# Fitting a nanobody to OmpA

The surface this nanobody covers on the cell envelope biogenesis protein OmpA, from Gammaproteobacteria, is built mostly of strands and loops. It takes in a patch of β-strands, a largely nonpolar loop and the tail of the chain.

Target sequence: MKFQKTLLAVAMVGTLTGCTMTQNQKTAVGAGVGAVVGGVLGHQVNDKNGRYVGAVLGALAGAAIGRYMTQQQQELEKVLASSGINVTRVDDATIKLNLPESITFAVDKSNLNPAVYPSLNQIAAVLNKYPKTAVHVLGFTDSTGSDEYNMGLSQRRAQAAASYLASQGVVQGRLAVRGYGEGYPIADNGTASGRAQNRRAEIYIRAIEKGNEQAAYNPIY

Starting nanobody: QVQLVETGGGLVQAGGSLRLSCATSGFTFSDFPMGWYRQAPGKERELVASIFIGGGTNYADSVKGRFTISRDNAKNTISLEMNSLKPDDTAVYYCNIGGPRILRDRNWGQGTQVTVSS

Here is the predicted structure of the unmutated complex.
Amino acid sequence: MKFQKTLLAVAMVGTLTGCTMTQNQKTAVGAGVGAVVGGVLGHQVNDKNGRYVGAVLGALAGAAIGRYMTQQQQELEKVLASSGINVTRVDDATIKLNLPESITFAVDKSNLNPAVYPSLNQIAAVLNKYPKTAVHVLGFTDSTGSDEYNMGLSQRRAQAAASYLASQGVVQGRLAVRGYGEGYPIADNGTASGRAQNRRAEIYIRAIEKGNEQAAYNPIY
Amino acid sequence: QVQLVETGGGLVQAGGSLRLSCATSGFTFSDFPMGWYRQAPGKERELVASIFIGGGTNYADSVKGRFTISRDNAKNTISLEMNSLKPDDTAVYYCNIGGPRILRDRNWGQGTQVTVSS
């Protein structure tokens, strides 16, 4: 285990809050954090560095990635309009969906809020139409509660969202699932508004490039 | 494609001031925390200041009270106002996206040189 990953994983939190980070970290895709169905992880295994080995339903030549992802982004923006789910183009190969806690999960629970099902159905439909991507489903909390509680909650929330996408036809091996607890805030935990922004799930959709297919499954954080 | 362009560096005497600017494009700027980093010769790059979505800020101990980070979501820029500069502040300064490491690792710009003479 290399504690260099711990430093990289908490660059904004650790340095901003003055935290000293030590992490008893299994590999990035260790037991219990892989695809939704543990016994089937798509029959993919972790490599010797512990990275998740994801399914490849197809791959894109580098020149085709931008158009493919732009078309997918446009469809997501259309179907998720007024949903409260924010669609962000992260780079040429990557789309991010931000799913706030308030619309995605039951209050203080890992169960999905039934009101989010139509949006998740639409997300799954687009993912099924564009199968040449890796899909990362990530859970996050604010800084309230213990680190251990928040890691568990965030993992269970990410699993619930990923399990629902799989139930809507997204191939399980495309789903890389991980809880991050409170370690990666995007907003100030010192304010209620910032804590609400930190309580979220994120879905990262990354194009699979021909000749470098597993890079789409590299950890986001 | 993500681009980060740092400007505003230069040569300045100790006690002086500089304002760095970072123009960004190719991503939805307002959705990400941002940071300023610096790298002195022979040293590793270090975080100097960061700013969250919504404006909360944090600073390395060595620059608190002297440096101020700010962001302008309308212009997709971040800035670093540096006052009371010291020779130890001499470095190449870089901006980058906070949060997802995968974005940050791929997008380092050329940086802007700040040199503080005694």

Every verdict on binding, like every structure, is a computed prediction rather than a measurement. Residues are numbered sequentially along each chain, not by an antibody scheme. Each round mutates the incumbent, the best design so far, and mutations carry forward only when a variant replaces it.

## 1. Ile53→Thr

What happens when Ile53, in the binder's CDR2, becomes threonine?

The variant is predicted to bind worse. Ile53 rests against target Ile186, and their backbones share a hydrogen bond. Thr53 holds no lasting contact, the pose shifts, and binder Pro33 also loses Ile186. A smaller, more polar side chain probably suits this nonpolar spot poorly.

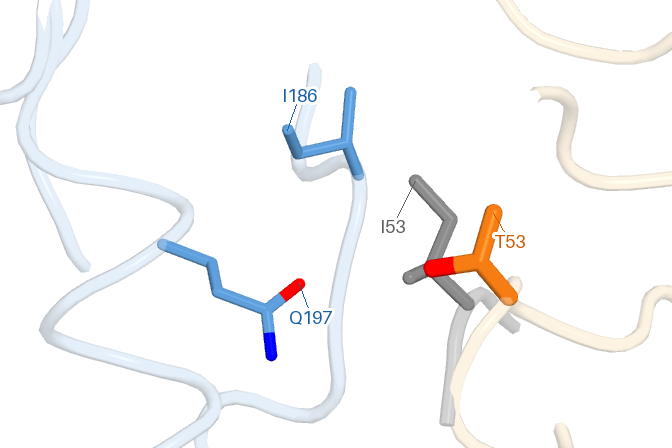
Ile53→Thr near target Ile186 and Gln197, with the old side chain in gray, the new one in orange and target residues in blue. Here and below, any dashes link polar atoms that lie close in one sampled model; only those that persist from model to model count as bonds in the text.

## 2. Asp31→Gln, Phe52→Tyr, Gly98→Ala, Arg101→Tyr

How does the binder fare with mutations in all three CDRs?

It suffers a large predicted loss. In the incumbent, Asp31 hydrogen-bonds to target Asn86 and Thr88, Phe52 covers the target's Pro185–Asp188 loop, and Arg101 pairs backbones with target Ile220, while Gly98 has no stable partner. The variant cannot be placed reliably, and no single mutation can be blamed.

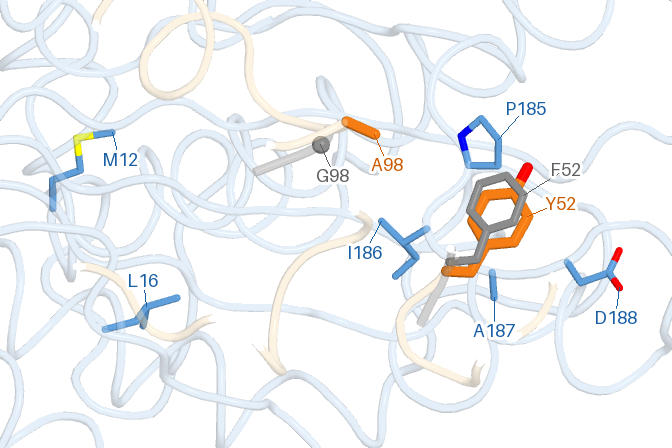
Phe52→Tyr and Gly98→Ala, with target residues including Pro185, Ile186, Ala187 and Asp188.

## 3. Phe32→Gln

What does glutamine do in place of this CDR1 phenylalanine?

The mutation is computed to be unfavorable. The ring of Phe32 lies against Thr88 on a target strand, whereas Gln32 only grazes target Thr88 and Val90 in a shifted pose. A flexible amide seems a poor substitute for a flat, nonpolar face.

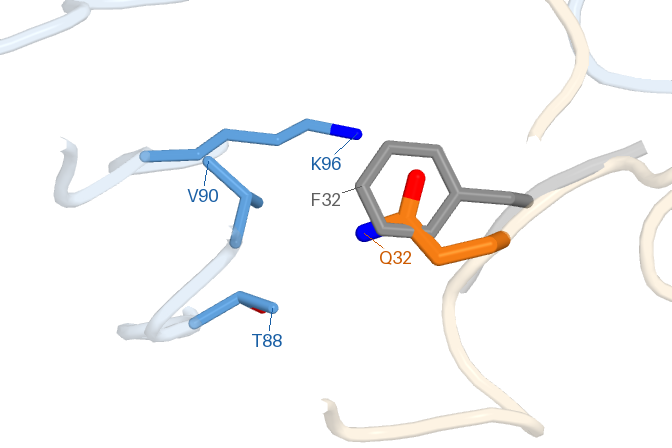
Phe32→Gln beside target Thr88, Val90 and Lys96.

## 4. Asn58→Phe

What follows from adding an aromatic ring at position 58 of CDR2?

The variant comes out far behind in the prediction. Asn58 has no persistent contact with the target, yet with phenylalanine there the binder has no trustworthy placement. The contacts do not explain this, a reminder that a residue without a partner is not always free to change.

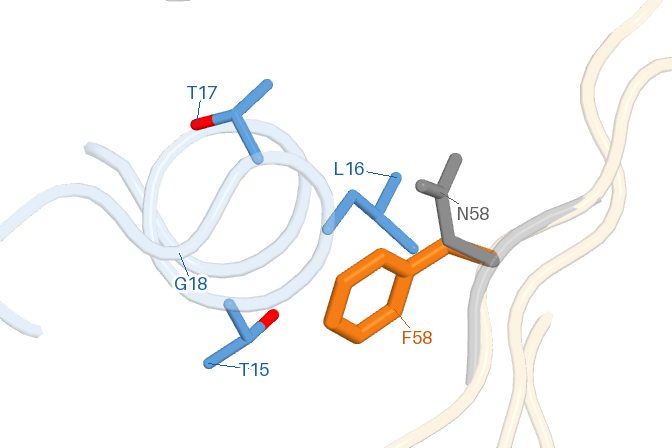
Asn58→Phe, with the variant laid onto the earlier design's pose, near target Thr15, Leu16, Thr17 and Gly18.

## 5. Phe52→Tyr

How does a hydroxyl on this CDR2 ring affect the design?

Predicted binding is about the same, and the incumbent stays. Although the pose shifts, Tyr52 covers target Pro185, Ile186, Ala187 and Asp188 as phenylalanine does, so the shared ring is probably what matters. This mutation alone does not reproduce the loss in round 2.

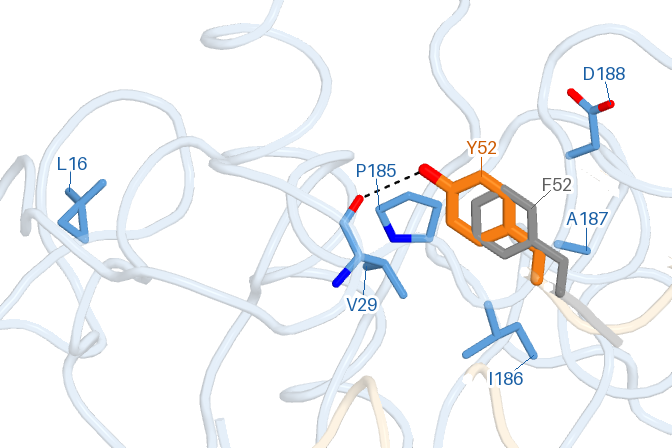
Phe52→Tyr with target residues including the stretch from Pro185 to Asp188.

## 6. Thr28→Ala, Ile53→Leu, Asn58→Ser, Leu103→Ser

What comes of shrinking three side chains and swapping isoleucine for its isomer?

The combination is predicted to bind far worse. Beforehand, binder Ile53 holds target Ile186 and binder Leu103 leans on target Val90, while Thr28 only brushes the target and Asn58 has no regular partner. Afterward, no dependable pose emerges. Lost nonpolar packing is a plausible cause, but the mutations cannot be separated.

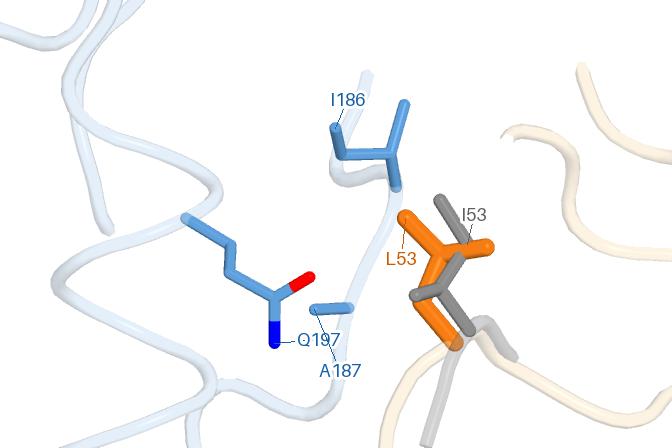
Ile53→Leu, with the variant laid onto the earlier design's pose, near target Ile186, Ala187 and Gln197.

## 7. Pro100→Asn

How does asparagine compare with proline in CDR3?

It brings a predicted loss. Pro100 nestles against target Tyr204 and Tyr221, and Asn100 trades that packing for a hydrogen bond to Tyr204. Proline fits well against aromatic faces and stiffens a loop, which the new bond apparently cannot make up for.

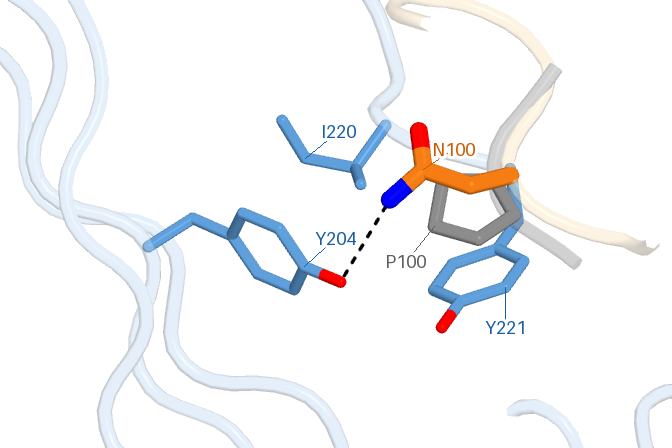
Pro100→Asn among target Tyr204, Ile220 and Tyr221.

## 8. Gly26→Ala, Ser50→Ile, Gly98→Leu, Arg101→His

What happens when three small residues grow and a CDR3 arginine becomes histidine?

The prediction is roughly level, so none is kept. Position 26 loses a faint contact with target Val90, and positions 50 and 98 have no steady partner before or after. His101 lies against target Tyr221 as arginine does, but the pose shifts and binder residues 101 and 102 lose their backbone bonds to target Ile220. The contacts do not show what offsets this.

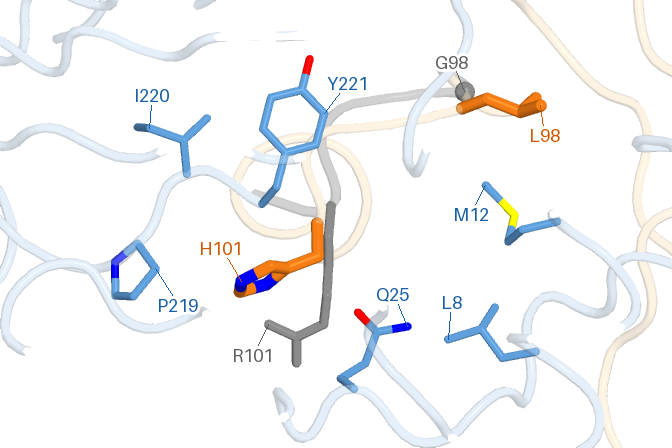
Arg101→His and Gly98→Leu, with target residues including Pro219, Ile220 and Tyr221.

## 9. Phe32→Asn

How does a shorter amide fare at position 32 of CDR1?

It comes out behind the incumbent in the prediction. The pose moves, and the packing of Phe32 against target Thr88 gives way to no consistent contact. Together with round 3, this suggests that the strand surface prefers a nonpolar ring to an amide of either length.

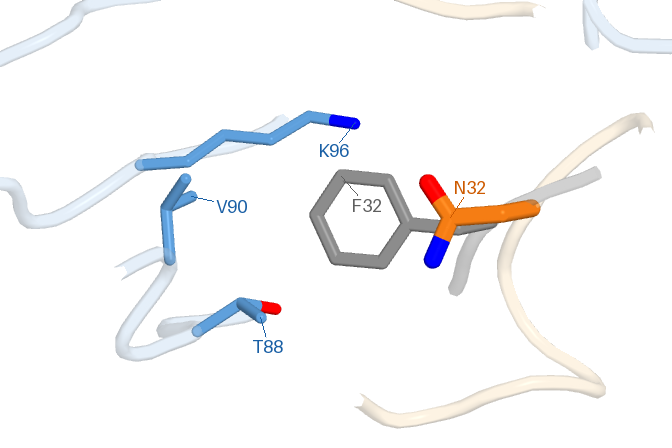
Phe32→Asn beside target Thr88, Val90 and Lys96.

## 10. Leu103→Ile

What is the effect of moving the branch in this CDR3 side chain?

The result is a predicted gain, and the variant becomes the incumbent. Both leucine and isoleucine sit against target Val90, though the pose shifts. Branching nearer the backbone may improve the fit or steady the loop, but the unchanged partner leaves the reason open.

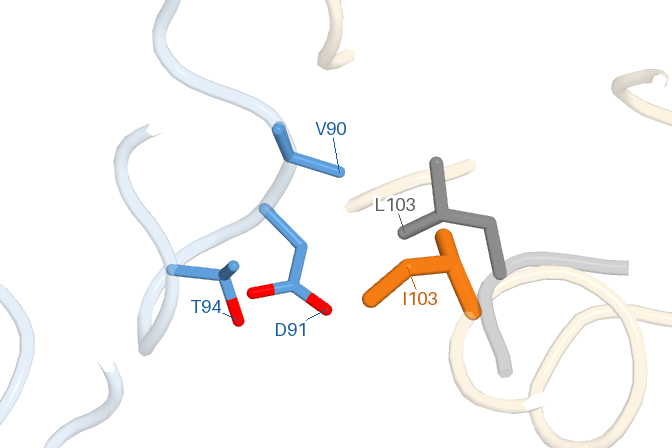
Leu103→Ile near target Val90, Asp91 and Thr94.

## 11. Gly99→Phe

With Ile103 in place, what does a ring at position 99 of CDR3 do?

Predicted binding hardly changes, and the incumbent stands. Gly99 only skims target Tyr221. In a shifted pose, Phe99 meets target Tyr184, Pro185, Ile186 and Tyr221, along with target Ala28, Val29 and Gly30, and binder Pro100 gains target Ile220. More contact does not automatically improve a prediction.

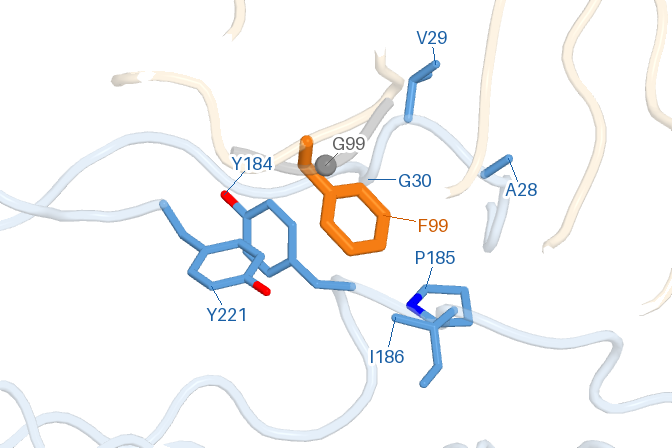
Gly99→Phe, with the old binder laid onto the new pose, among target residues including Tyr184, Pro185, Ile186 and Tyr221.

## 12. Ile102→Asp

What happens when a negative charge replaces this nonpolar CDR3 residue?

The prediction is close to a tie, so the mutation is not adopted. Ile102 lies against target Arg206, Asn218 and Ile220. Asp102 forms a salt bridge with Arg206 and keeps both the packing and the backbone bond with Ile220. As the pose shifts, binder Thr28 gains packing against target Thr88 and hydrogen bonds to the backbone of target Arg89. The new polar contacts may just repay the lost nonpolar surface.

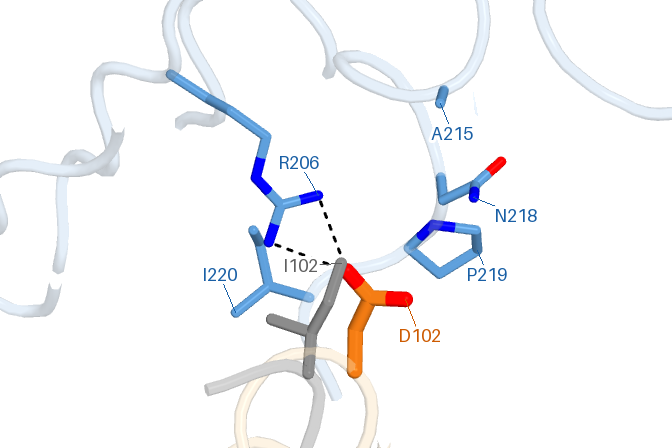
Ile102→Asp with target residues including Arg206, Asn218 and Ile220.

## 13. Phe32→Tyr

What if position 32 keeps its ring and gains a hydroxyl?

This is computed to be strongly unfavorable. Phe32 now rests on target Thr88 and Val90, and Tyr32 holds neither. The pose shifts, binder Asp31 loses its hydrogen bond to Thr88, and target Ile186 loses the packing of binder Pro33 and the backbone bond from binder Ile53. The hydroxyl may lack room or a partner here, although the same swap is tolerated at position 52.

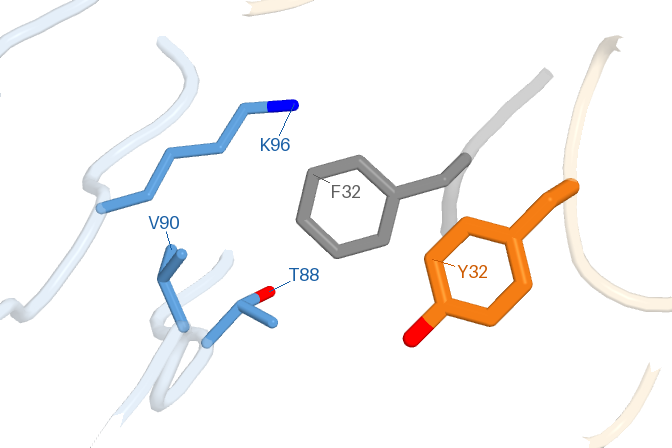
Phe32→Tyr beside target Thr88, Val90 and Lys96.

## 14. Gly98→Leu, Gly99→Phe, Ile102→Asp, Arg106→Lys

How do these four CDR3 mutations behave together?

The variant is predicted to bind better, and all four pass into the new incumbent. Phe99 reaches target Tyr184 and Tyr221, where glycine only skims the latter, and Asp102 replaces packing against target Arg206 with a salt bridge. Leu98, like glycine, has no stable contact, and Lys106 still puts a positive charge near Arg206.

In the shifted pose, the backbone of binder Gln1 bonds to target Asp92, and binder Thr28 engages target Thr88 and the backbone of Arg89. Phe99 and Asp102 are each neutral alone, so the mutations may cooperate, but none can take sole credit.

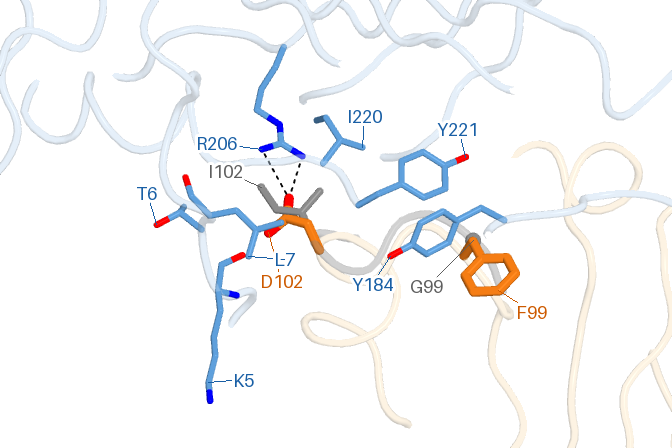
Ile102→Asp and Gly99→Phe, with target residues including Tyr184, Arg206, Ile220 and Tyr221.

## 15. Ile53→Lys

How does a long, charged side chain fare at position 53 of CDR2?

The outcome is a predicted loss. Ile53 fits against target Ile186 and Gln197 and bonds to the Ile186 backbone, while Lys53 makes only glancing contact with both. As with threonine, losing the nonpolar fit seems to cost the backbone bond too.

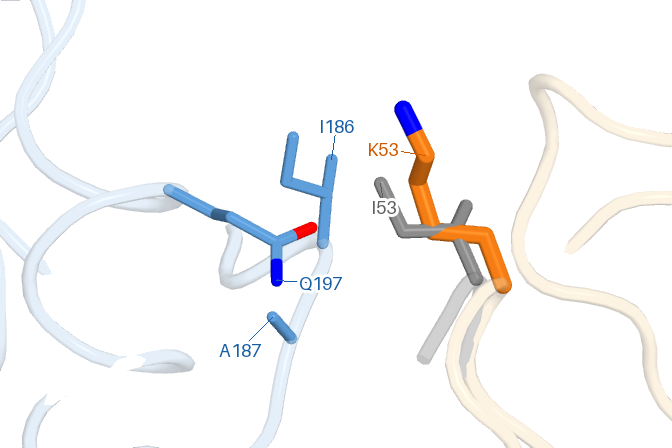
Ile53→Lys near target Ile186, Ala187 and Gln197.

## 16. Arg101→Gln

What follows from removing the charge at position 101 of CDR3?

The variant comes out behind in the prediction. In this incumbent, Arg101 touches target Ile220 and Tyr221 only lightly, whereas Gln101 settles against Tyr221 and hydrogen-bonds to target Tyr184. These contacts look richer, so they do not account for the result.

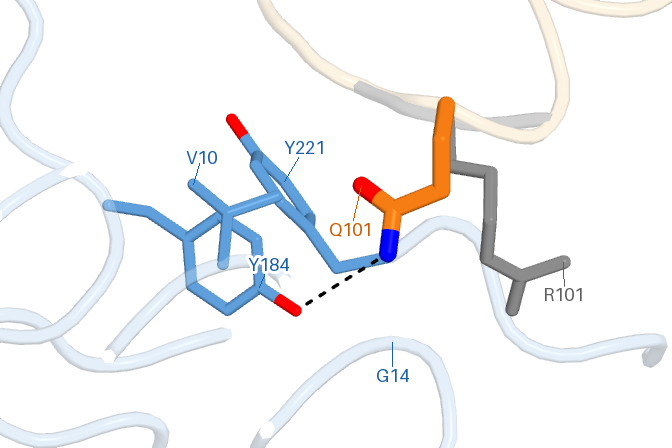
Arg101→Gln, with the old binder laid onto the new pose, near target residues including Tyr184 and Tyr221.

## 17. Thr28→Gly

What happens when position 28 of CDR1 loses its side chain?

The mutation is computed to be favorable and joins the incumbent. Gly28 gives up threonine's packing against target Thr88 and its side-chain bond to the backbone of target Arg89, but keeps the bond between the backbones. Elsewhere, binder Phe99 gains target Ile186. Glycine's flexibility may let the loop meet the strand with less strain.

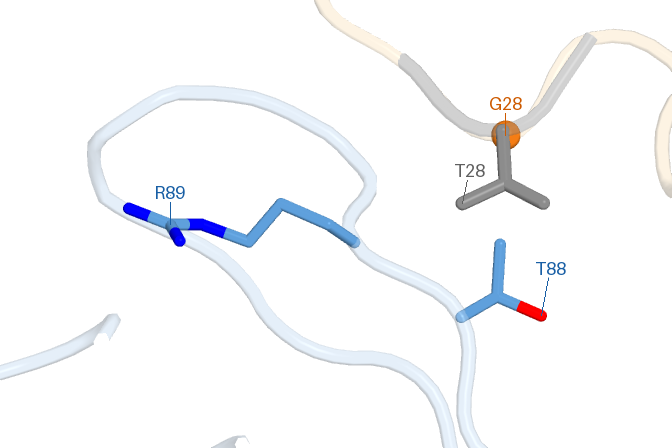
Thr28→Gly beside target Thr88 and Arg89.

## 18. Gly28→Pro

How does proline compare with that glycine?

It is predicted to bind worse. Pro28 touches target Thr88, but the backbone bond to target Arg89 disappears, plausibly because proline has no amide hydrogen to donate and restricts the loop. Binder Gln1, Val2 and Asp31 also lose their contacts with target Asp92, Asp91 and Asn86, respectively.

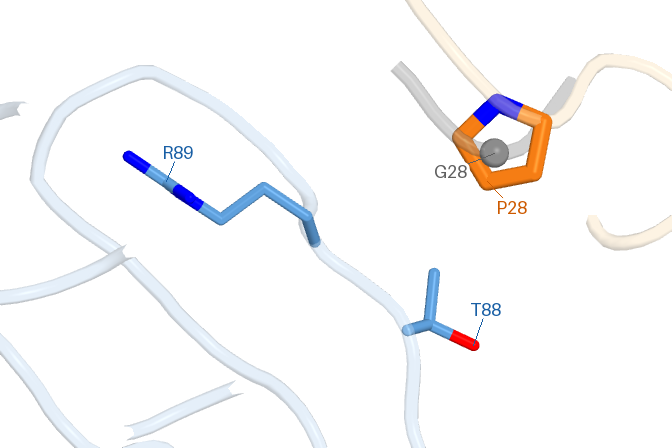
Gly28→Pro beside target Thr88 and Arg89.

## What this target wants from a binder

The best design is the incumbent from round 17, which comes out far ahead of the start in the prediction and has a confidently modelled interface. It carries Thr28→Gly, Gly98→Leu, Gly99→Phe, Ile102→Asp, Leu103→Ile and Arg106→Lys.

Final nanobody: QVQLVETGGGLVQAGGSLRLSCATSGFGFSDFPMGWYRQAPGKERELVASIFIGGGTNYADSVKGRFTISRDNAKNTISLEMNSLKPDDTAVYYCNILFPRDIRDKNWGQGTQVTVSS

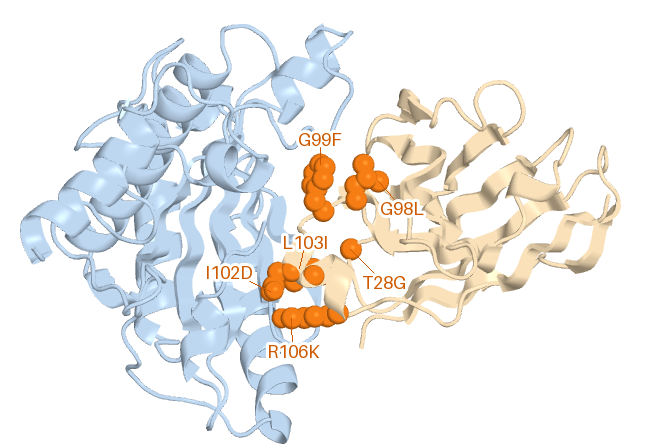
The whole final complex, with the target in pale blue, the binder in pale orange and side chains that differ from the start as orange spheres.

Along the target's strands, the predictions favor nonpolar packing flanked by hydrogen bonds. Binder Phe32 covers target Thr88 and Val90, and binder Phe27 and Ile103 also meet Val90. Binder Asp31 bonds to target Asn86 and Thr88, while glycine at position 28 pairs backbones with target Arg89.

Around target Ile186, they favor an aromatic ring at binder position 52, either phenylalanine or tyrosine, and isoleucine at 53, with binder Pro33 alongside.

At the target's tail, they favor keeping binder Pro100 against target Tyr204 and Tyr221, and arginine over glutamine at 101. Binder Phe99, which spans loop and tail, and Asp102, which pairs with target Arg206, bring a predicted gain only in the combination with Leu98 and Lys106.

The predictions argue against amides or tyrosine at binder position 32, threonine or lysine at 53, phenylalanine at 58, asparagine at 100 and proline at 28. The recurring predicted loss comes from making a well-seated nonpolar side chain at 32, 53 or 100 more polar.